Engineer: The surface this nanobody covers on 4-coumarate:CoA ligase is a patch of helices and neighbouring loops, with hydrophobic side chains set among polar and charged ones.

The target sequence is: MAGRTPTNIRGIVPADLEALLLGHHAIADAAVIGVPDPDGNEVPKAFVVRQRGAHLTEDEVIAYVASQVAPYKKVRRVEFLDSVPRAATGKILRRELRARERSSTPR

The starting nanobody is: QVQLQESGGGSVQPGGSLTLSCAASGYSFRILAFGWFRQAPGKENEGVAAINSIGGLATYADSVKGRFTISRDNAKDTVYLRMNSLKPEDTAIYYCASYYVDRSTSSSRRYWGQGTQVTVSS

Predicted starting complex, target first:
Amino acid sequence: MAGRTPTNIRGIVPADLEALLLGHHAIADAAVIGVPDPDGNEVPKAFVVRQRGAHLTEDEVIAYVASQVAPYKKVRRVEFLDSVPRAATGKILRRELRARERSSTPR
Amino acid sequence: QVQLQESGGGSVQPGGSLTLSCAASGYSFRILAFGWFRQAPGKENEGVAAINSIGGLATYADSVKGRFTISRDNAKDTVYLRMNSLKPEDTAIYYCASYYVDRSTSSSRRYWGQGTQVTVSS
């Protein structure tokens, strides 16, 4: 089964969306993974850490990305976190984010 | 490693203008996103303005919209913050930051300058 180490979401490199997100004044950290939409397609979901004291909504993040990418690269879902799980090397621990997705949809 | 050097800070009266500069080196300037942050005594660090690497779109904190402009000059490897209509509440240490996401390791890093003081005294 594909998707064990998804570095691409339908041809999208998550790092490119992460770089775009980090160029926003109100975003302190970001990570992107693929998640299924209702049609079973894999779409980007962003996990965003707000800059301390900043106001930033899901709709604002989605609009910021949408204005700068082709439609298929749009971030479709956003979740705000206190921190992005990273190894000591700075590598995003995407397995922990995927586990979070499973927890948010309890049995 | 990215090195950032701020300059252009100083003291001005309310309503005055300053332009801060941030010279970047040690990495390819064009692929970096940049931000300006400020910290006033006793306050949290605040993201003030940022400019991404893709289309060069700028975003601003509400407290500075219409007064501050961030820009980048890829030929000089320099980011600017033009500050107009300065107010006493803009008094802070201003820091330049750059943002790099490593496509090969999926890690991201933020690099900081040393800061430059801006003082707006009534």

How do the two meet?

Analyst: The structures and the verdicts on binding are all computed, not measured. Numbering is sequential along each chain, with no antibody scheme. The binder's CDR2 lies over target L20, H24, H25, Y64 and Q68, while its CDR3 stretches from target V13 and D16 to R86 and R94. Each variant is built on the best design so far, the incumbent, and compared with it.

Engineer: Take T59S/V101T. Binder T59 rests against target H24, H25 and Y64 and hydrogen-bonds to H25, while binder V101 covers target A15, E18 and A19. What happens?

Analyst: The variant comes out far behind in the prediction. S59 keeps the hydrogen bonds but loses the packing, and T101 retains only target A15. Lost nonpolar contact is the likely cost, though the blame cannot be divided between the changes.

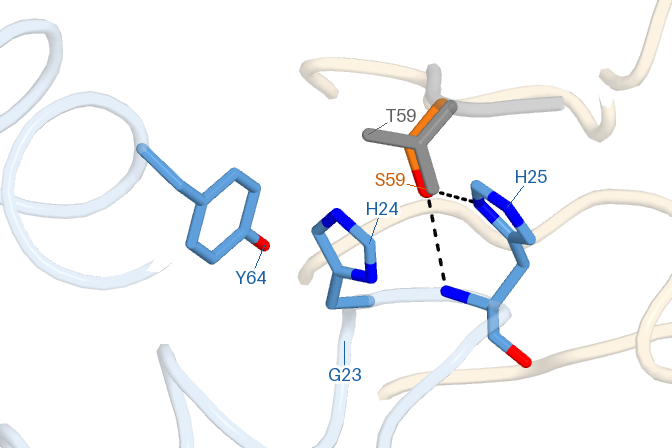
T59S beside target H24, H25 and Y64, with the old side chain gray, the new one orange and target residues blue. The close-ups each come from a single predicted structure, whose polar contacts are dashed; the text goes by what most predictions agree on, which may be fewer bonds.

Engineer: In CDR1, A33 only grazes target G23. What about A33E?

Analyst: It underperforms in silico. The glutamate reaches target A19 and G23, and binder R109 gains a hydrogen bond to the target's T89 backbone, but contacts with target R52 and V13 disappear. A carboxylate probably sheds water here without finding a charged partner.

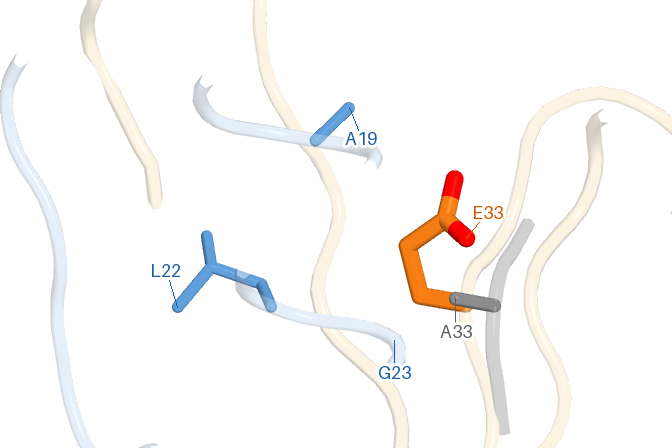
A33E with target A19, L22 and G23.

Engineer: S107, in CDR3, brushes target R86, T89, G90 and K91. How does S107I fare?

Analyst: It is predicted to boost binding and becomes the incumbent. Isoleucine settles against target G90 and K91. Glycine leaves its backbone exposed and lysine has a long aliphatic stem, so this loop plausibly suits a nonpolar partner.

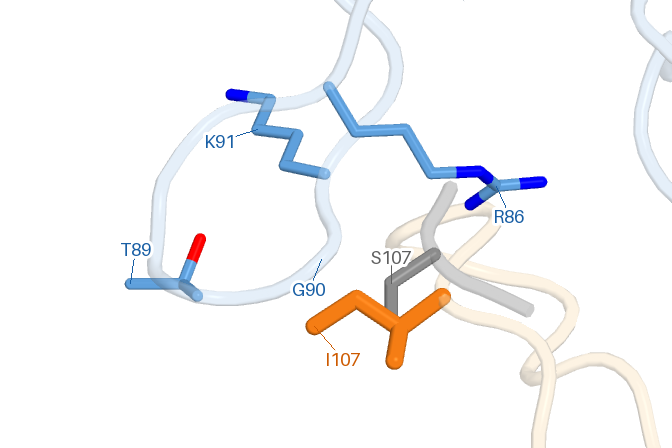
S107I with target R86, T89, G90 and K91.

Engineer: Back at binder A33, with its faint touch on target G23, what does A33L do?

Analyst: It comes out behind in the prediction. Leucine contacts target A19, L22 and G23, and other binder residues gain contacts with target A15, Q51 and I92. Those gains don't explain the result. Since glutamate also trails alanine, the position may simply favor something small.

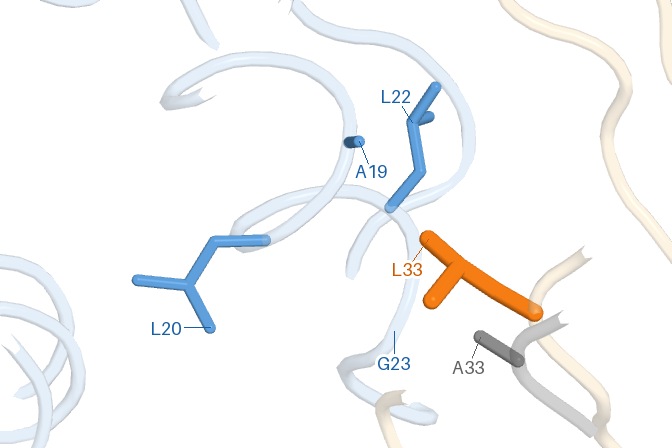
A33L with target A19, L20, L22 and G23.

Engineer: In the incumbent, Y99 of CDR3 makes only glancing contact with target L22. And Y99V?

Analyst: That variant outperforms in silico, so V99 is carried forward with I107. Valine sits against target L22, and binder R110 gains a hydrogen bond to the target's I27 backbone. A branched aliphatic side chain seems to fit that leucine better than the ring does.

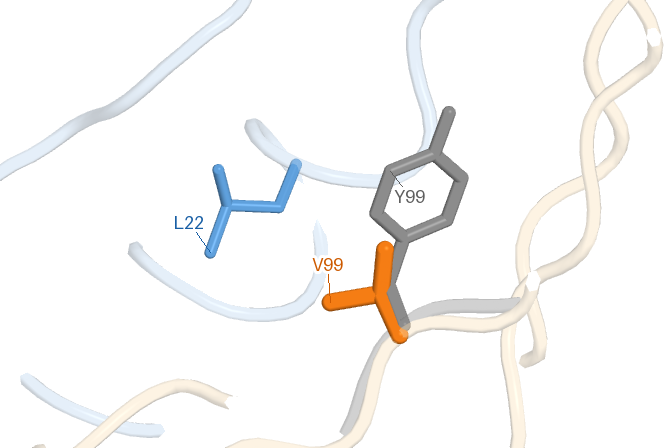
Y99V next to target L22.

Engineer: Binder S108 is just within reach of target L22, D29 and R86. What comes of S108Q?

Analyst: It draws level in the prediction, and the incumbent stays. Glutamine leans on target L22 and R86 and hydrogen-bonds to D29, but binder R110 loses its bond to target I27. The gains and the loss may cancel.

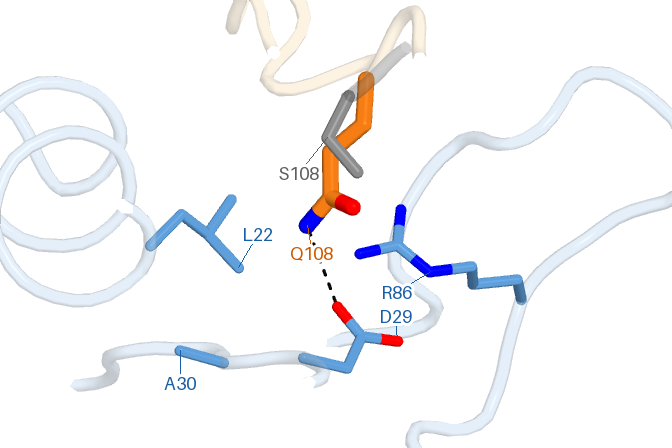
S108Q with target L22, D29, A30 and R86.

Engineer: T59R/S108Q pairs that change with replacing the threonine held against target H24, H25 and Y64. Where does it land?

Analyst: It is predicted to diminish binding sharply. The complex is too uncertain for its contacts to be read. Because S108Q alone is neutral, T59R is the likely cause, perhaps because arginine is too long for the site threonine fills.

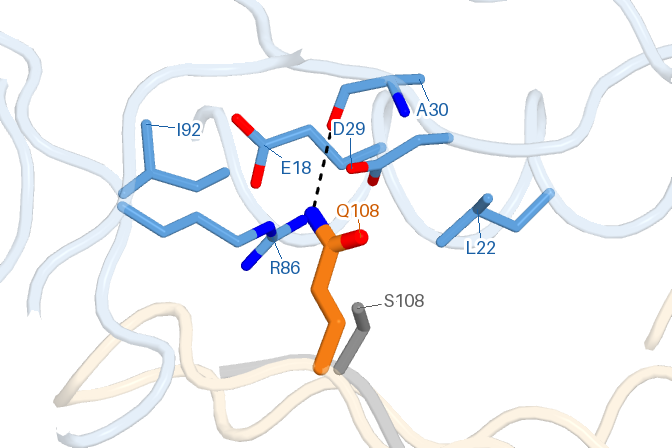
S108Q with target E18, L22, D29, R86 and I92.

Engineer: Binder I107 lies against target G90 and K91. What does I107V give?

Analyst: Much the same result in silico, so I107 stays. Valine only skims those residues, which suggests that a branched nonpolar side chain can serve here even with lighter contact.

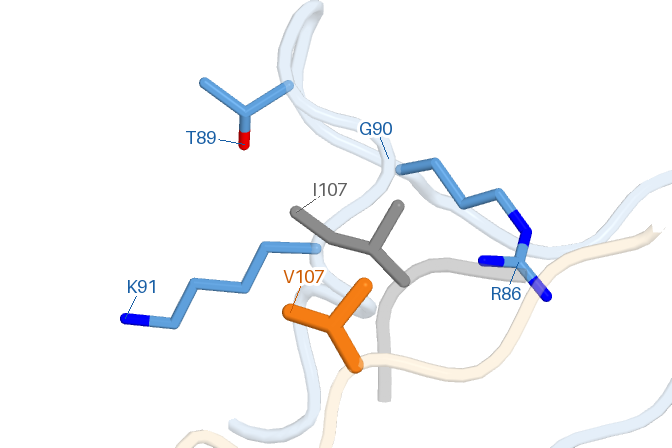
I107V with target R86, T89, G90 and K91.

Engineer: And V99I, where the binder's valine meets target L22?

Analyst: Predicted binding is about unchanged, and V99 remains. Isoleucine also contacts target L22, though the bond from binder R110 to target I27 goes. Either branched side chain appears adequate.

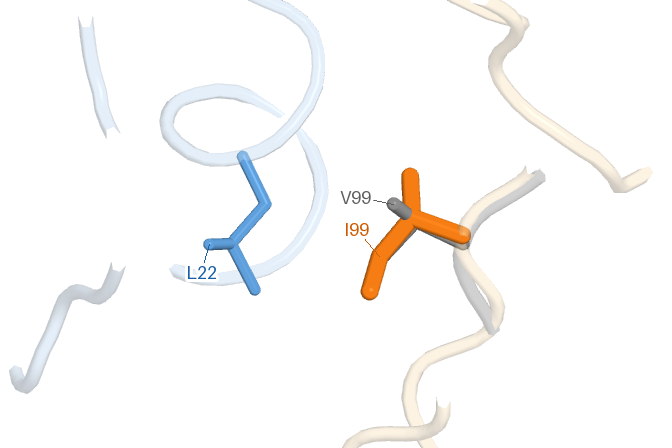
V99I next to target L22.

Engineer: T105, in CDR3, scarcely reaches target K91. How does T105W compare?

Analyst: It underperforms in silico. Tryptophan finds no lasting contact with the target. Hydrogen bonds appear elsewhere, to target Q51 and R86, but binder R103 loses its salt bridge to target D16. The bulky ring may rearrange the loop while contributing nothing itself.

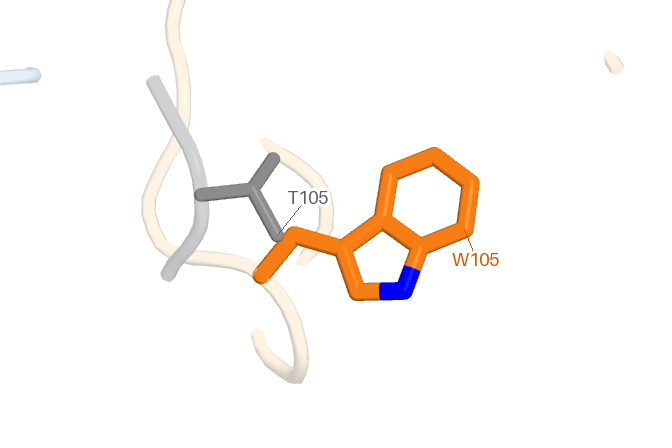
T105W, with no target residue near enough to be drawn.

Engineer: Consider I31S/S108R. In CDR1, I31 has no consistent target contact, and binder S108 lightly touches target L22, D29 and R86. What is the verdict?

Analyst: The pair comes out ahead in the prediction, and both changes join the incumbent. R108 lies along target L22 and D29, forms a salt bridge with D29 and hydrogen-bonds to the A28 backbone. That apparently outweighs the nearby positive charge of target R86 and the loss of binder E44's salt bridge to target R52 and binder R110's bond to target I27. S31 stays off the target, so arginine is the likelier contributor, but its effect isn't isolated.

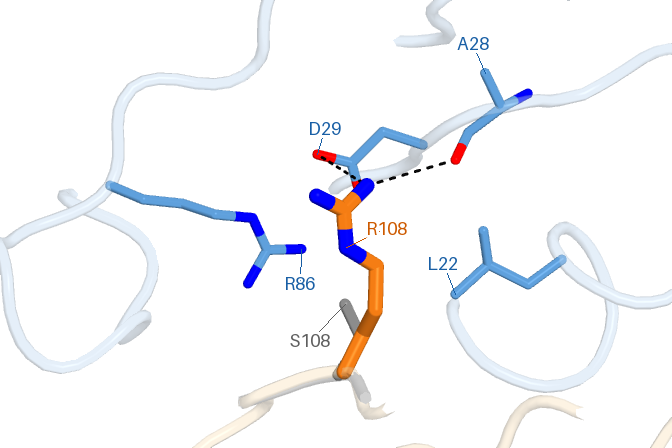
S108R with target L22, A28, D29 and R86.

Engineer: Binder I54 contacts target L20, and binder R103 lies against target V13 and D16, with a salt bridge to the latter. What about I54E/R103K?

Analyst: It is predicted to diminish binding. E54 leaves the target, and K103 keeps the salt bridge but gives up V13, although binder E44 regains target R52. Both changes remove nonpolar contact, so either could be responsible.

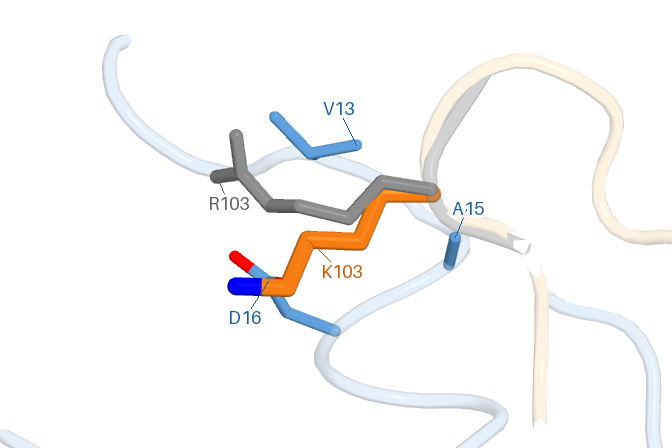
R103K with target V13, A15 and D16.

Engineer: N52, in CDR2, touches target L20 and G23 and hydrogen-bonds to Y64 and Q68. How does N52L do?

Analyst: In the prediction it falls behind. Leucine contacts target L20, G23 and Q68, but its side chain cannot make the hydrogen bonds, and binder I54 slips off target L20. The amide probably suits a site that is partly polar.

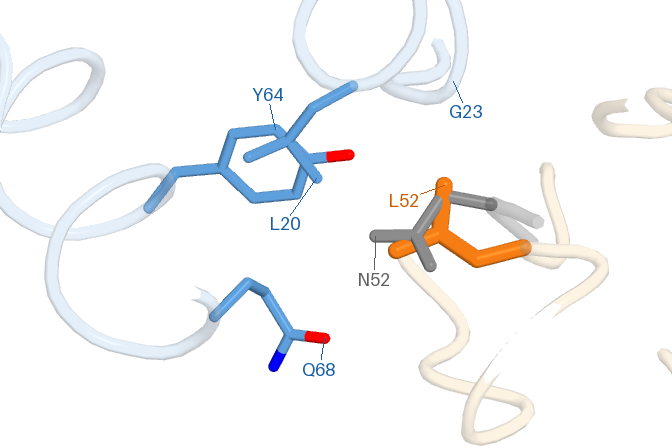
N52L with target L20, G23, Y64 and Q68.

Engineer: Binder S106 hydrogen-bonds to target E18 and R94, bonds to R86 through its backbone and touches I92. Binder R108 pairs with target D29. What follows from S106W/R108K?

Analyst: The variant underperforms by a wide margin in silico. K108 reproduces the arginine's contacts, whereas W106 lies against target P14, A15 and R94 without the serine's hydrogen bonds. Binder V101 loses target A15, and binder R103 loses target V13. Bulk at 106 is the stronger suspect, though the changes come together.

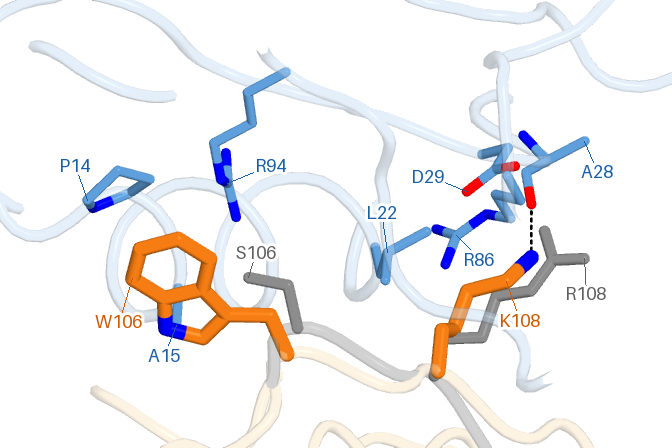
S106W/R108K with target P14, A15, L22, A28, D29, R86 and R94.

Engineer: What about S106K alone, replacing that same serine among target E18, R86, I92 and R94?

Analyst: It comes out far behind in the prediction. Lysine merely grazes target A15, binder I107 lets go of target G90 and K91, and binder R103 loses target V13. A long side chain seems not to fit and to displace its neighbours, and the target's arginines may also repel it.

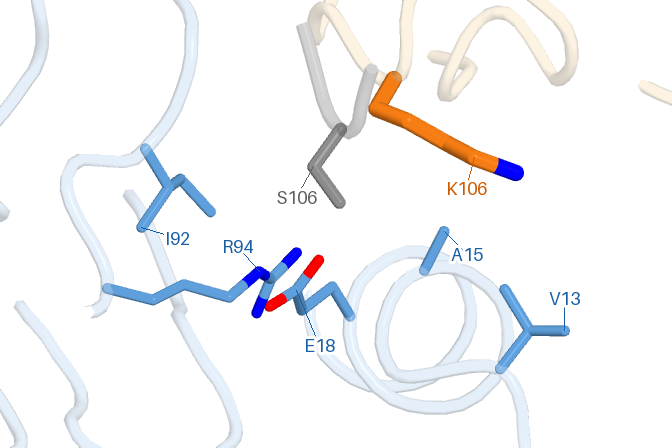
S106K with target V13, A15, E18, I92 and R94.

Engineer: G55, in CDR2, is in marginal contact with target Q68, while binder R108 engages target L22, A28 and D29. How does G55D/R108A turn out?

Analyst: This pair is predicted to diminish binding. D55 gains a hydrogen bond to target Q68, but A108 only brushes target L22 and R86, with no salt bridge or backbone bond. Contacts with target V13, L20 and G23 also drop away elsewhere. That fits a useful role for R108, without clearing G55D.

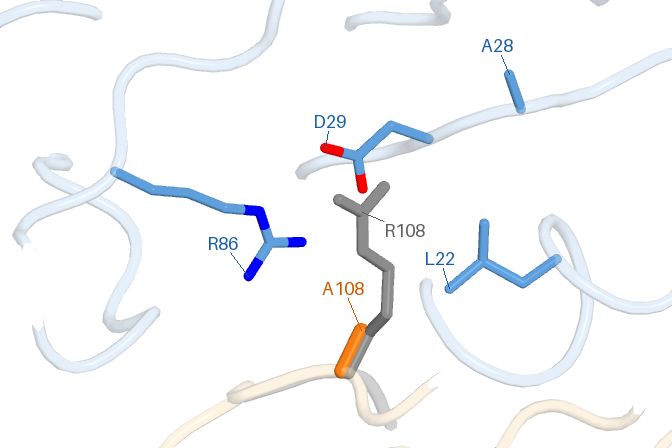
R108A with target L22, A28, D29 and R86.

Engineer: And I51V/S106G? Binder I51 hardly meets target G23, and binder S106 has its side-chain bonds to target E18 and R94.

Analyst: It ties with the incumbent in silico and is not kept. V51 remains marginal. G106 retains only the backbone bond to target R86, while binder E44 recovers its salt bridge to target R52. Set beside tryptophan and lysine, this suggests that small size matters more at 106 than the hydroxyl does.

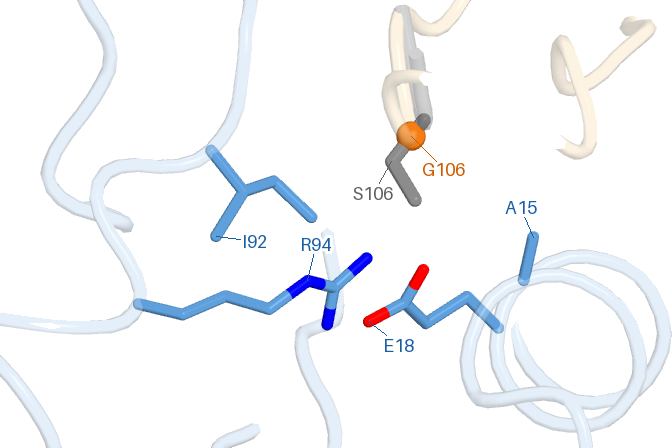
S106G with target A15, E18, I92 and R94.

Engineer: What does I107Q do to the binder, given that isoleucine rests on target G90 and K91?

Analyst: It comes out behind in the prediction. Glutamine keeps target G90 and hydrogen-bonds to the T89 backbone but loses K91, and binder E44 again pairs with target R52. With serine and glutamine both trailing isoleucine, and valine level with it, nonpolar character looks like what counts.

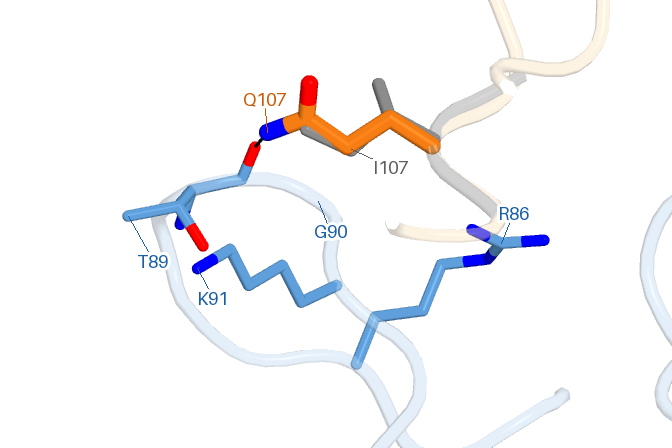
I107Q with target R86, T89, G90 and K91.

Engineer: Which design is best overall?

Analyst: The incumbent carrying I31S/Y99V/S107I/S108R. It comes out far ahead of the start in the prediction, and its interface is modelled with confidence.

Its sequence is: QVQLQESGGGSVQPGGSLTLSCAASGYSFRSLAFGWFRQAPGKENEGVAAINSIGGLATYADSVKGRFTISRDNAKDTVYLRMNSLKPEDTAIYYCASVYVDRSTSIRRRYWGQGTQVTVSS

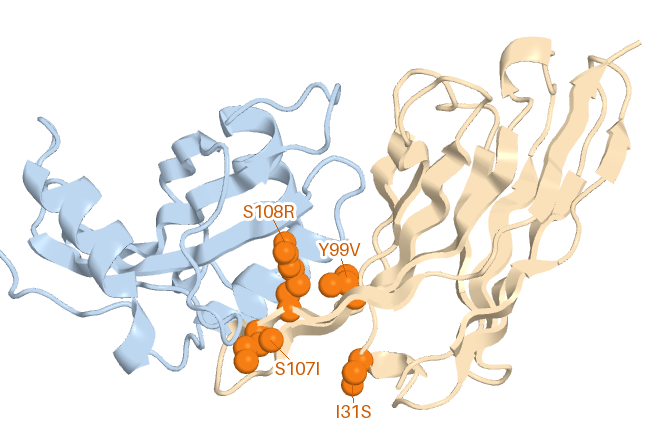
The whole final complex, with the target pale blue, the binder pale orange and the side chains that differ from the start as orange spheres.

Engineer: So what does this target want from a binder?

Analyst: In CDR2, the predictions favor keeping side chains that combine close packing with hydrogen bonds: T59 against target H24, H25 and Y64, and N52 by target Y64 and Q68. Binder I54 adds nonpolar cover for target L20.

In CDR3, they favor valine or isoleucine both at 99, facing target L22, and at 107, facing target G90 and K91. They favor a small residue at 106 and, on the evidence of paired changes, arginine at 108 reaching target D29. Binder V101 stays over target A15 and A19, and binder R103 keeps its salt bridge to target D16.

They disfavor large residues at binder 106, leucine or glutamate at 33, tryptophan at 105, polar residues at 107, leucine at 52 and probably arginine at 59. Extra contacts alone are a poor guide: the predictions favor side chains whose size and polarity suit the site and that leave the main neighbouring contacts in place.